Substitutions in a nanobody against a clostridial excisionase

The target is an excisionase from Clostridia, and the sequence used here may be just one domain of the protein.

Target sequence: MSYETVPGKETDPSRDQKYESPLMTFEEFLAYLKIGRTKGRELTRNPNYRFVVRIGRKVMVHKELLDDYLKKAAKYGLDI

Starting nanobody (VHH, 115 residues): QVQLQESGGGLVQAGGSLRLSCAASGSDISIYDTTWYRQAPGKQREWVATMDEHGNLFYASSVEGRFTLSRDNAKNTVYLQMNSLKPEDTAVYYCNLENSKGNYWGQGTQVTVSS

Structure prediction before any mutation:
Amino acid sequence: MSYETVPGKETDPSRDQKYESPLMTFEEFLAYLKIGRTKGRELTRNPNYRFVVRIGRKVMVHKELLDDYLKKAAKYGLDI
Amino acid sequence: QVQLQESGGGLVQAGGSLRLSCAASGSDISIYDTTWYRQAPGKQREWVATMDEHGNLFYASSVEGRFTLSRDNAKNTVYLQMNSLKPEDTAVYYCNLENSKGNYWGQGTQVTVSS
């Protein structure tokens, strides 16, 4: 007796119909970190951080760069 | 073989400035977390500042606003600009490069801040 893998779709149709964004809006970023607006502004205005992308007046957050930043903050014991 | 050479230490009066350099050979500095640590006599080694491979900058609260990390990829060198120096900044400063493949240390450079 062996486990069979179901032959599945090679592609995800929803992916073919959408373009996933590497960027979060400011509101998504707040929800993602579970923080308030004041702390979110503090983080996105800090010139030391490289996870913010500004598009016109919009402040966006690059998710992968934010995730890497969070790993480093934990590694070095930073209170952010 | 990755090797690090710190330089730029010395004796400086309080309020003065120094720029430390950490020159790397044997690997591209930009693929590492670059960290400065310091150790004063009789104390444990203290984390000072890190630049990660994406350019994020992290500073200990005791130095934030006074110390600045930067990197020159053409010279394969990271710098620690130390302004508004205080006697409590006196220590041997060590450069560290770390990533998933390796963890490398320099020999240290002495910084002495007189009042």

Numbering is sequential along each chain and follows no antibody scheme. The site consists of the target's helical residues L65, D68, Y69, K72, A73, K75 and Y76 and its loop residues N48, Y49, R50, F51 and L78. The starting nanobody meets it mostly through CDR2, with further contacts from CDR1, CDR3 and framework residue W47. All structures and binding outcomes here are computed, and none is a laboratory measurement. Each design is made from the best one so far, called the parent, and compared with it.

Design 1. T to V at position 35, in CDR1, is predicted to be advantageous. The threonine only grazes the target's Y76, whereas valine packs against it. The two side chains are nearly the same shape, so the gain probably comes from offering the aromatic ring a methyl group in place of a hydroxyl. V35 is carried forward.

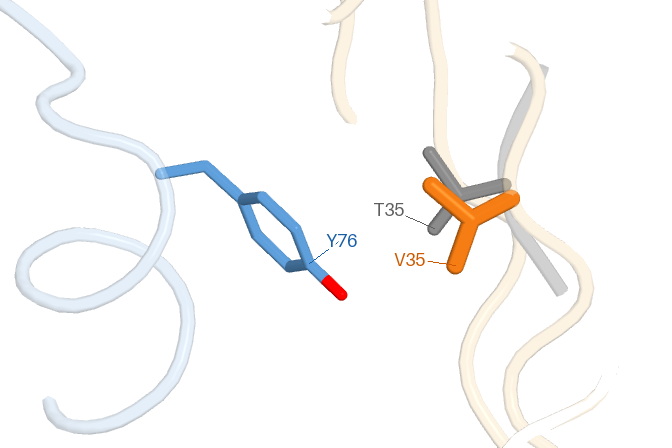
T to V at position 35 beside target Y76, with the old side chain in gray, the new one in orange and target residues in blue. Throughout, dashed lines are the polar contacts of just the one model drawn; the description keeps to bonds found in a majority of the models.

Design 2. V to T at position 35, together with E to N at position 53 in CDR2, gives a far poorer predicted binder. In the parent, V35 rests against the target's Y76 and E53 forms a salt bridge with its K72. The variant has no reliable bound structure, so its contacts cannot be read. Since the starting design docks with T35, suspicion falls on the lost charge at position 53, though the reversion may contribute. Neither substitution is kept.

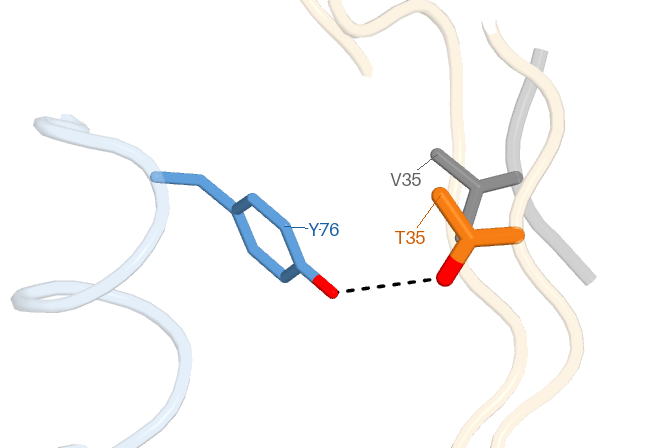
V to T at position 35, shown with target Y76.

Design 3. N to T at position 56, in CDR2, is predicted to be harmful. Asparagine hydrogen-bonds to the backbone of the target's R50, while threonine touches R50 and Y69 without making that bond. The binder's neighbouring L57 also loses its packing and backbone hydrogen bond with target N48. The shorter, branched side chain seems to hold this stretch less well against the target's loop, and the parent keeps N56.

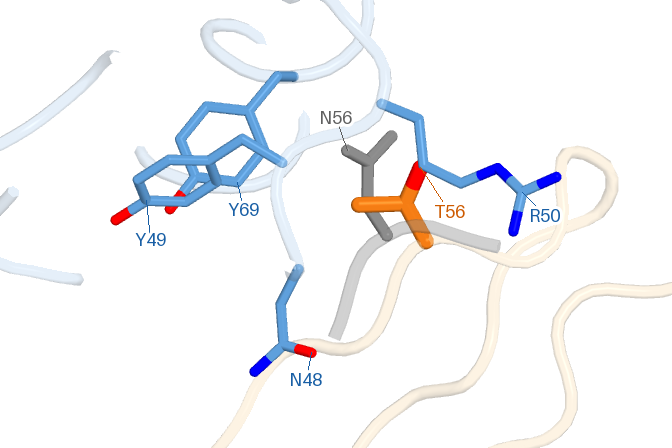
N to T at position 56, with target N48, Y49, R50 and Y69.

Design 4. With L to Y at position 57, in CDR2, the nanobody is a poorer predicted binder. Leucine lies against the target's N48, and their backbones share a hydrogen bond. Tyrosine makes no lasting contact. Elsewhere, binder N56 picks up target Y69, but binder V35 comes away from target Y76. Tyrosine has the same backbone groups as leucine, so losing that bond suggests the larger ring shifts how CDR2 sits. L57 stays.

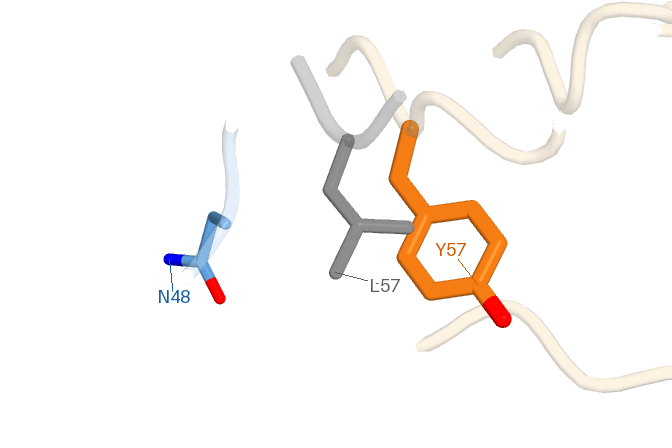
L to Y at position 57, with target N48.

Design 5. D to E at position 33, in CDR1, is predicted to be tolerated, with essentially no change. Aspartate forms a salt bridge with the target's K72. The longer glutamate keeps it, adds another to K75, packs against K72 and Y76, and hydrogen-bonds to Y76. The contacts do not explain why these additions bring no benefit, and the parent retains D33.

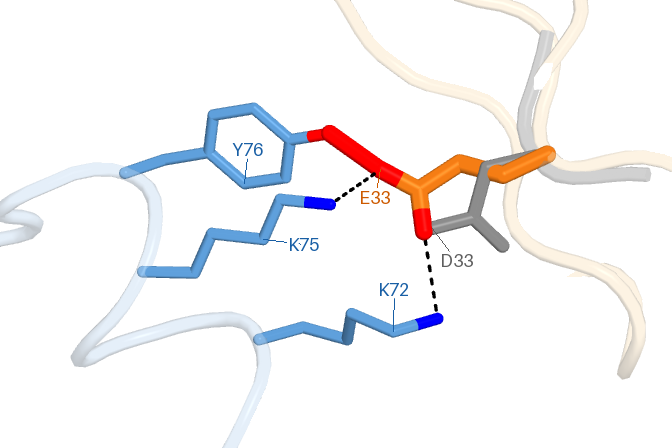
D to E at position 33, with target K72, K75 and Y76.

Design 6. D to G at position 33 is predicted to be damaging. Glycine has no side chain to reach the target, so the salt bridge to K72 disappears, and binder V35 also loses contact with target Y76. Alongside the glutamate result, this suggests that the negative charge matters more than its exact reach, although glycine may also loosen the loop. The parent is unchanged.

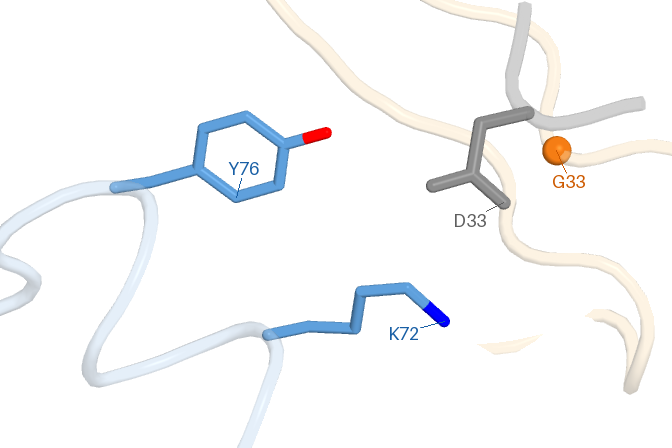
D to G at position 33, with target K72 and Y76.

Design 7. G to S at position 55, in CDR2, is predicted to be harmless but no improvement. Both residues only brush the target's N48 and R50, so the added hydroxyl apparently finds little to do. Binder W47 loses its contact with target L78 at no evident cost. The serine is not adopted.

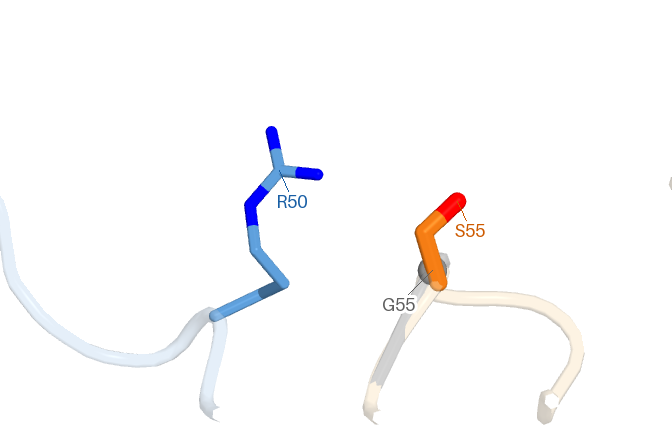
G to S at position 55, with target R50.

Design 8. E to P at position 98, in CDR3, makes a poorer predicted binder. Glutamate pairs with the target's K75, whereas proline has no persistent contact. Losing the salt bridge is a plausible cause, but proline also restricts the backbone, and the two effects cannot be separated here. The parent keeps E98.

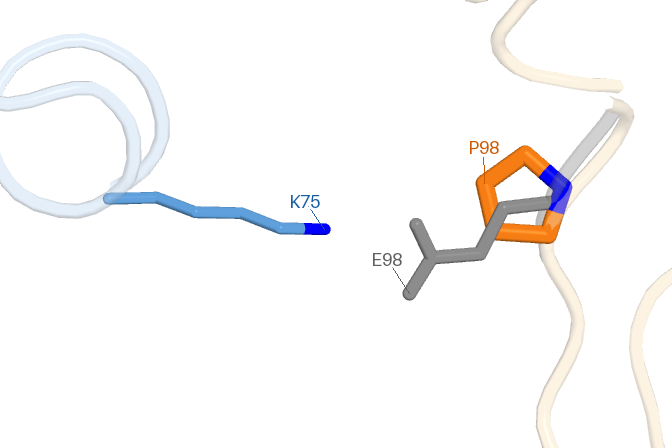
E to P at position 98, with target K75.

Design 9. D to H at position 52 and E to N at position 53, both in CDR2, are together predicted to be severely damaging. Both acids form salt bridges with the target's K72 in the parent, and without them the nanobody cannot be placed on the target with confidence. Stripping two negative charges from around one lysine is the likely reason, though the share of each is unknown. Both substitutions are dropped.

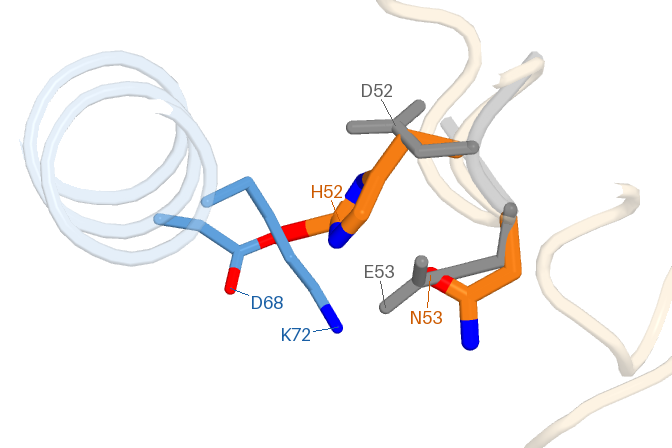
D to H at position 52 and E to N at position 53, with target D68 and K72.

Design 10. E to D at position 53 and E to D at position 98 are jointly predicted to be helpful. The shorter acids preserve the salt bridges to the target's K72 and K75, respectively. In addition, binder D33 and D52 now pack against target K72, and D33 hydrogen-bonds to target Y76. Aspartate may let the surfaces settle closer, with less side-chain flexibility to give up. The credit belongs to the pair, and both pass into the new parent.

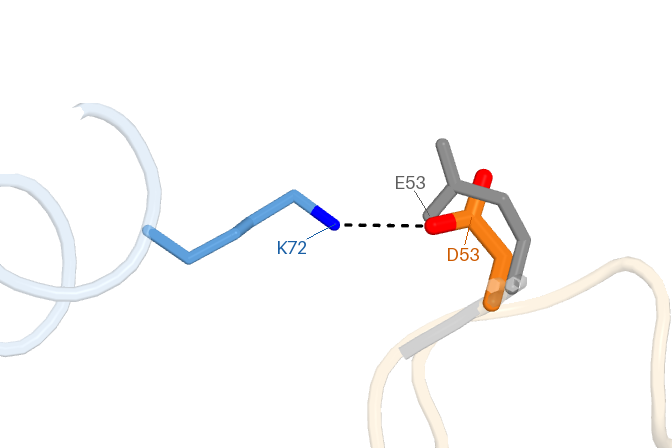
E to D at position 53, with target K72.

Design 11. I to K at position 31 in CDR1, combined with H to N at position 54 in CDR2, yields a better predicted binder. Neither residue at position 31 engages the target steadily. At position 54, histidine's packing against the target's L65 and D68 gives way to a hydrogen bond from asparagine to D68. An amide is a natural donor to a carboxylate, which may explain the gain, but an indirect effect of the lysine cannot be excluded. Both are carried forward.

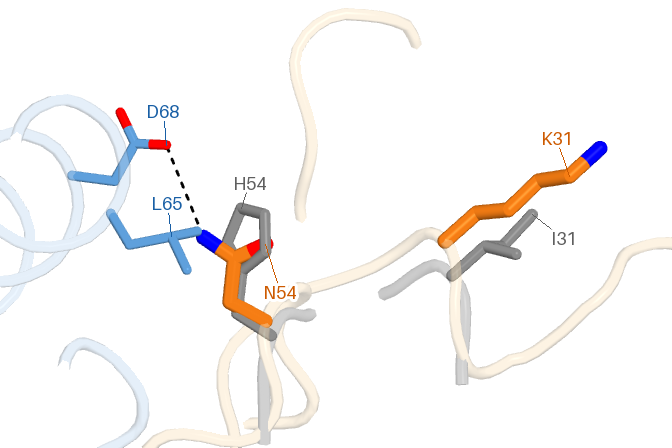
H to N at position 54 and I to K at position 31, with target L65 and D68.

Design 12. D to E at position 33 plus V to F at position 35 is predicted to be very harmful. The parent's D33 engages the target's K72 and Y76, and its V35 lies against Y76. No trustworthy complex emerges for the variant. Glutamate is tolerated in design 5, so crowding by phenylalanine is the more natural suspect, but the parent has changed since then and the ring is not tested alone. Neither is retained.

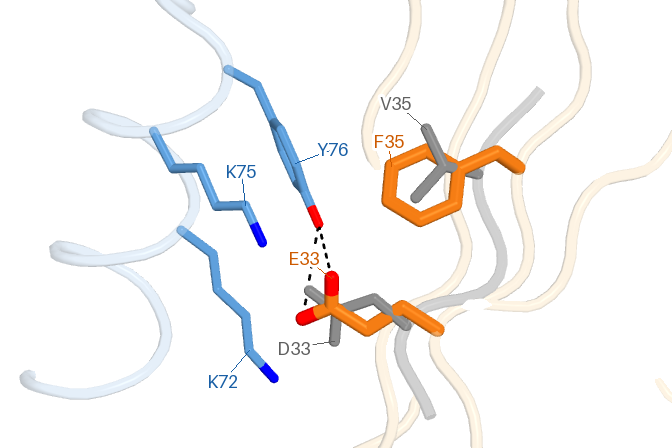
D to E at position 33 and V to F at position 35, with target K72, K75 and Y76.

Design 13. F to M at position 58, in CDR2, is predicted to be advantageous. Phenylalanine packs against the target's Y69, K72, A73 and L78, and methionine keeps all but A73. Binder N56 gains contact with target Y69, while binder D52 loses its salt bridge to target K72. These contacts alone do not account for the improvement, though a flexible nonpolar chain may fit the patch more comfortably than a rigid ring. M58 joins the parent.

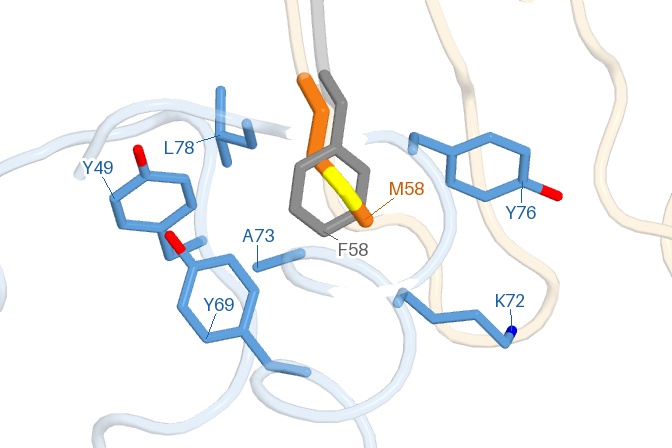
F to M at position 58, with target Y49, Y69, K72, A73, Y76 and L78.

Design 14. T to F at position 50, in CDR2, produces a much poorer predicted binder. Threonine touches only the target's Y76, while phenylalanine also reaches K72 and L78, and binder D33, M58 and Y59 gain contacts too. However, binder W47 leaves target Y76, and target K72 loses both its packing with D52 and its salt bridge with D53. The ring appears to make room by displacing more valuable interactions. T50 stays.

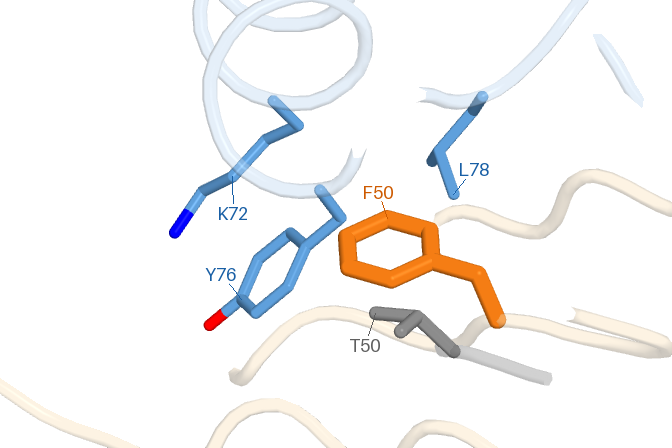
T to F at position 50, with target K72, Y76 and L78.

Design 15. N to T at position 56, now in the current parent, is predicted to be strongly damaging. Asparagine's hydrogen bond to the target's R50 backbone is lost along with its packing on R50 and Y69, leaving threonine against Y49 alone. Binder D52 trades packing with target K72 for a salt bridge. The backbone bond is also lost in design 3, which supports its importance. The substitution is discarded.

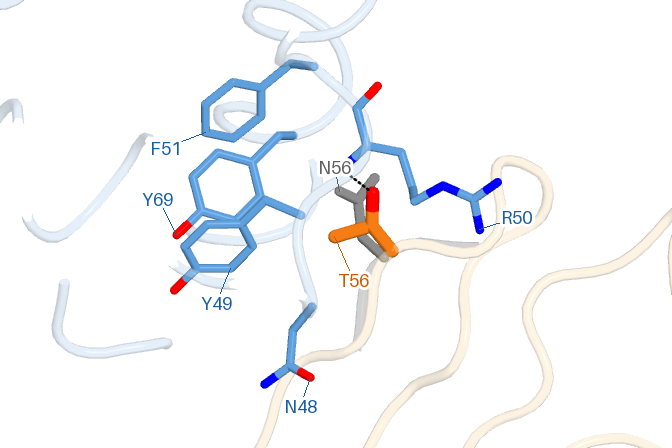
N to T at position 56, with target N48, Y49, R50, F51 and Y69.

Design 16. With D to M at position 33, the design is a far poorer predicted binder. Methionine packs against the target's K72 and Y76 but makes neither aspartate's salt bridge nor its hydrogen bond. Binder D52 regains a salt bridge to K72, yet both D52 and D53 now sit near the target's D68, where like charges would repel. Nonpolar contact seems unable to replace the carboxylate, and D33 is kept.

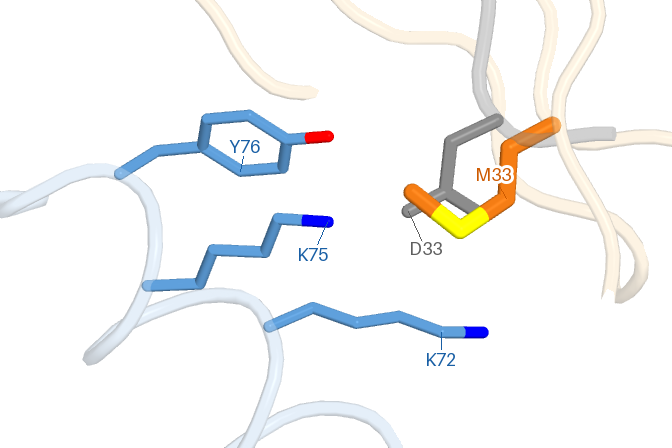
D to M at position 33, with target K72, K75 and Y76.

The best overall is design 13, a far better predicted binder than the start, with a confidently modelled interface. It carries I to K at position 31, T to V at 35, E to D at 53, H to N at 54, F to M at 58 and E to D at 98.

Final sequence: QVQLQESGGGLVQAGGSLRLSCAASGSDISKYDTVWYRQAPGKQREWVATMDDNGNLMYASSVEGRFTLSRDNAKNTVYLQMNSLKPEDTAVYYCNLDNSKGNYWGQGTQVTVSS

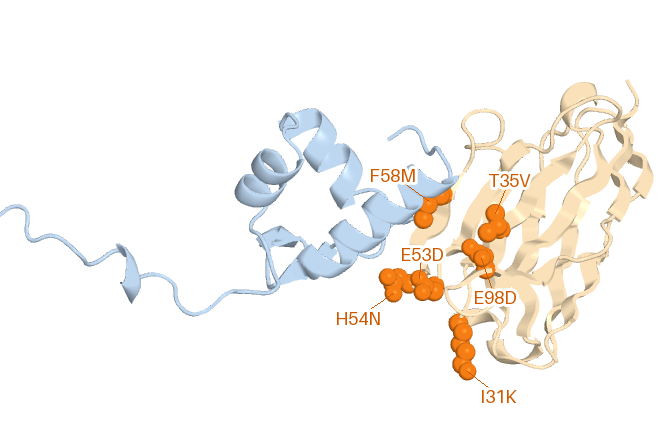
The whole final complex, with the target in pale blue, the binder in pale orange and side chains that differ from the start as orange spheres.

Against this target, the predictions favor acids facing its K72 and K75. Binder position 33 accepts aspartate or glutamate, while positions 53 and 98 do better as a pair of aspartates. Around the target's Y76, Y69 and L78, they favor modest side chains at binder positions 35 and 50 (valine and threonine) and methionine at 58, alongside the unchanged W47. Along the target's loop, they favor binder N56 and L57, which hydrogen-bond to the backbone of R50 and N48. The case for binder K31 and N54 is less clear, since they are tested only together and neither holds a steady contact in the final model.

The changes to avoid are removing the acids, disturbing those backbone hydrogen bonds, and putting aromatic bulk at positions 50, 57 or probably 35. Extra contacts alone do not make a better predicted binder, especially when they displace the charge pairs and hydrogen bonds already in place.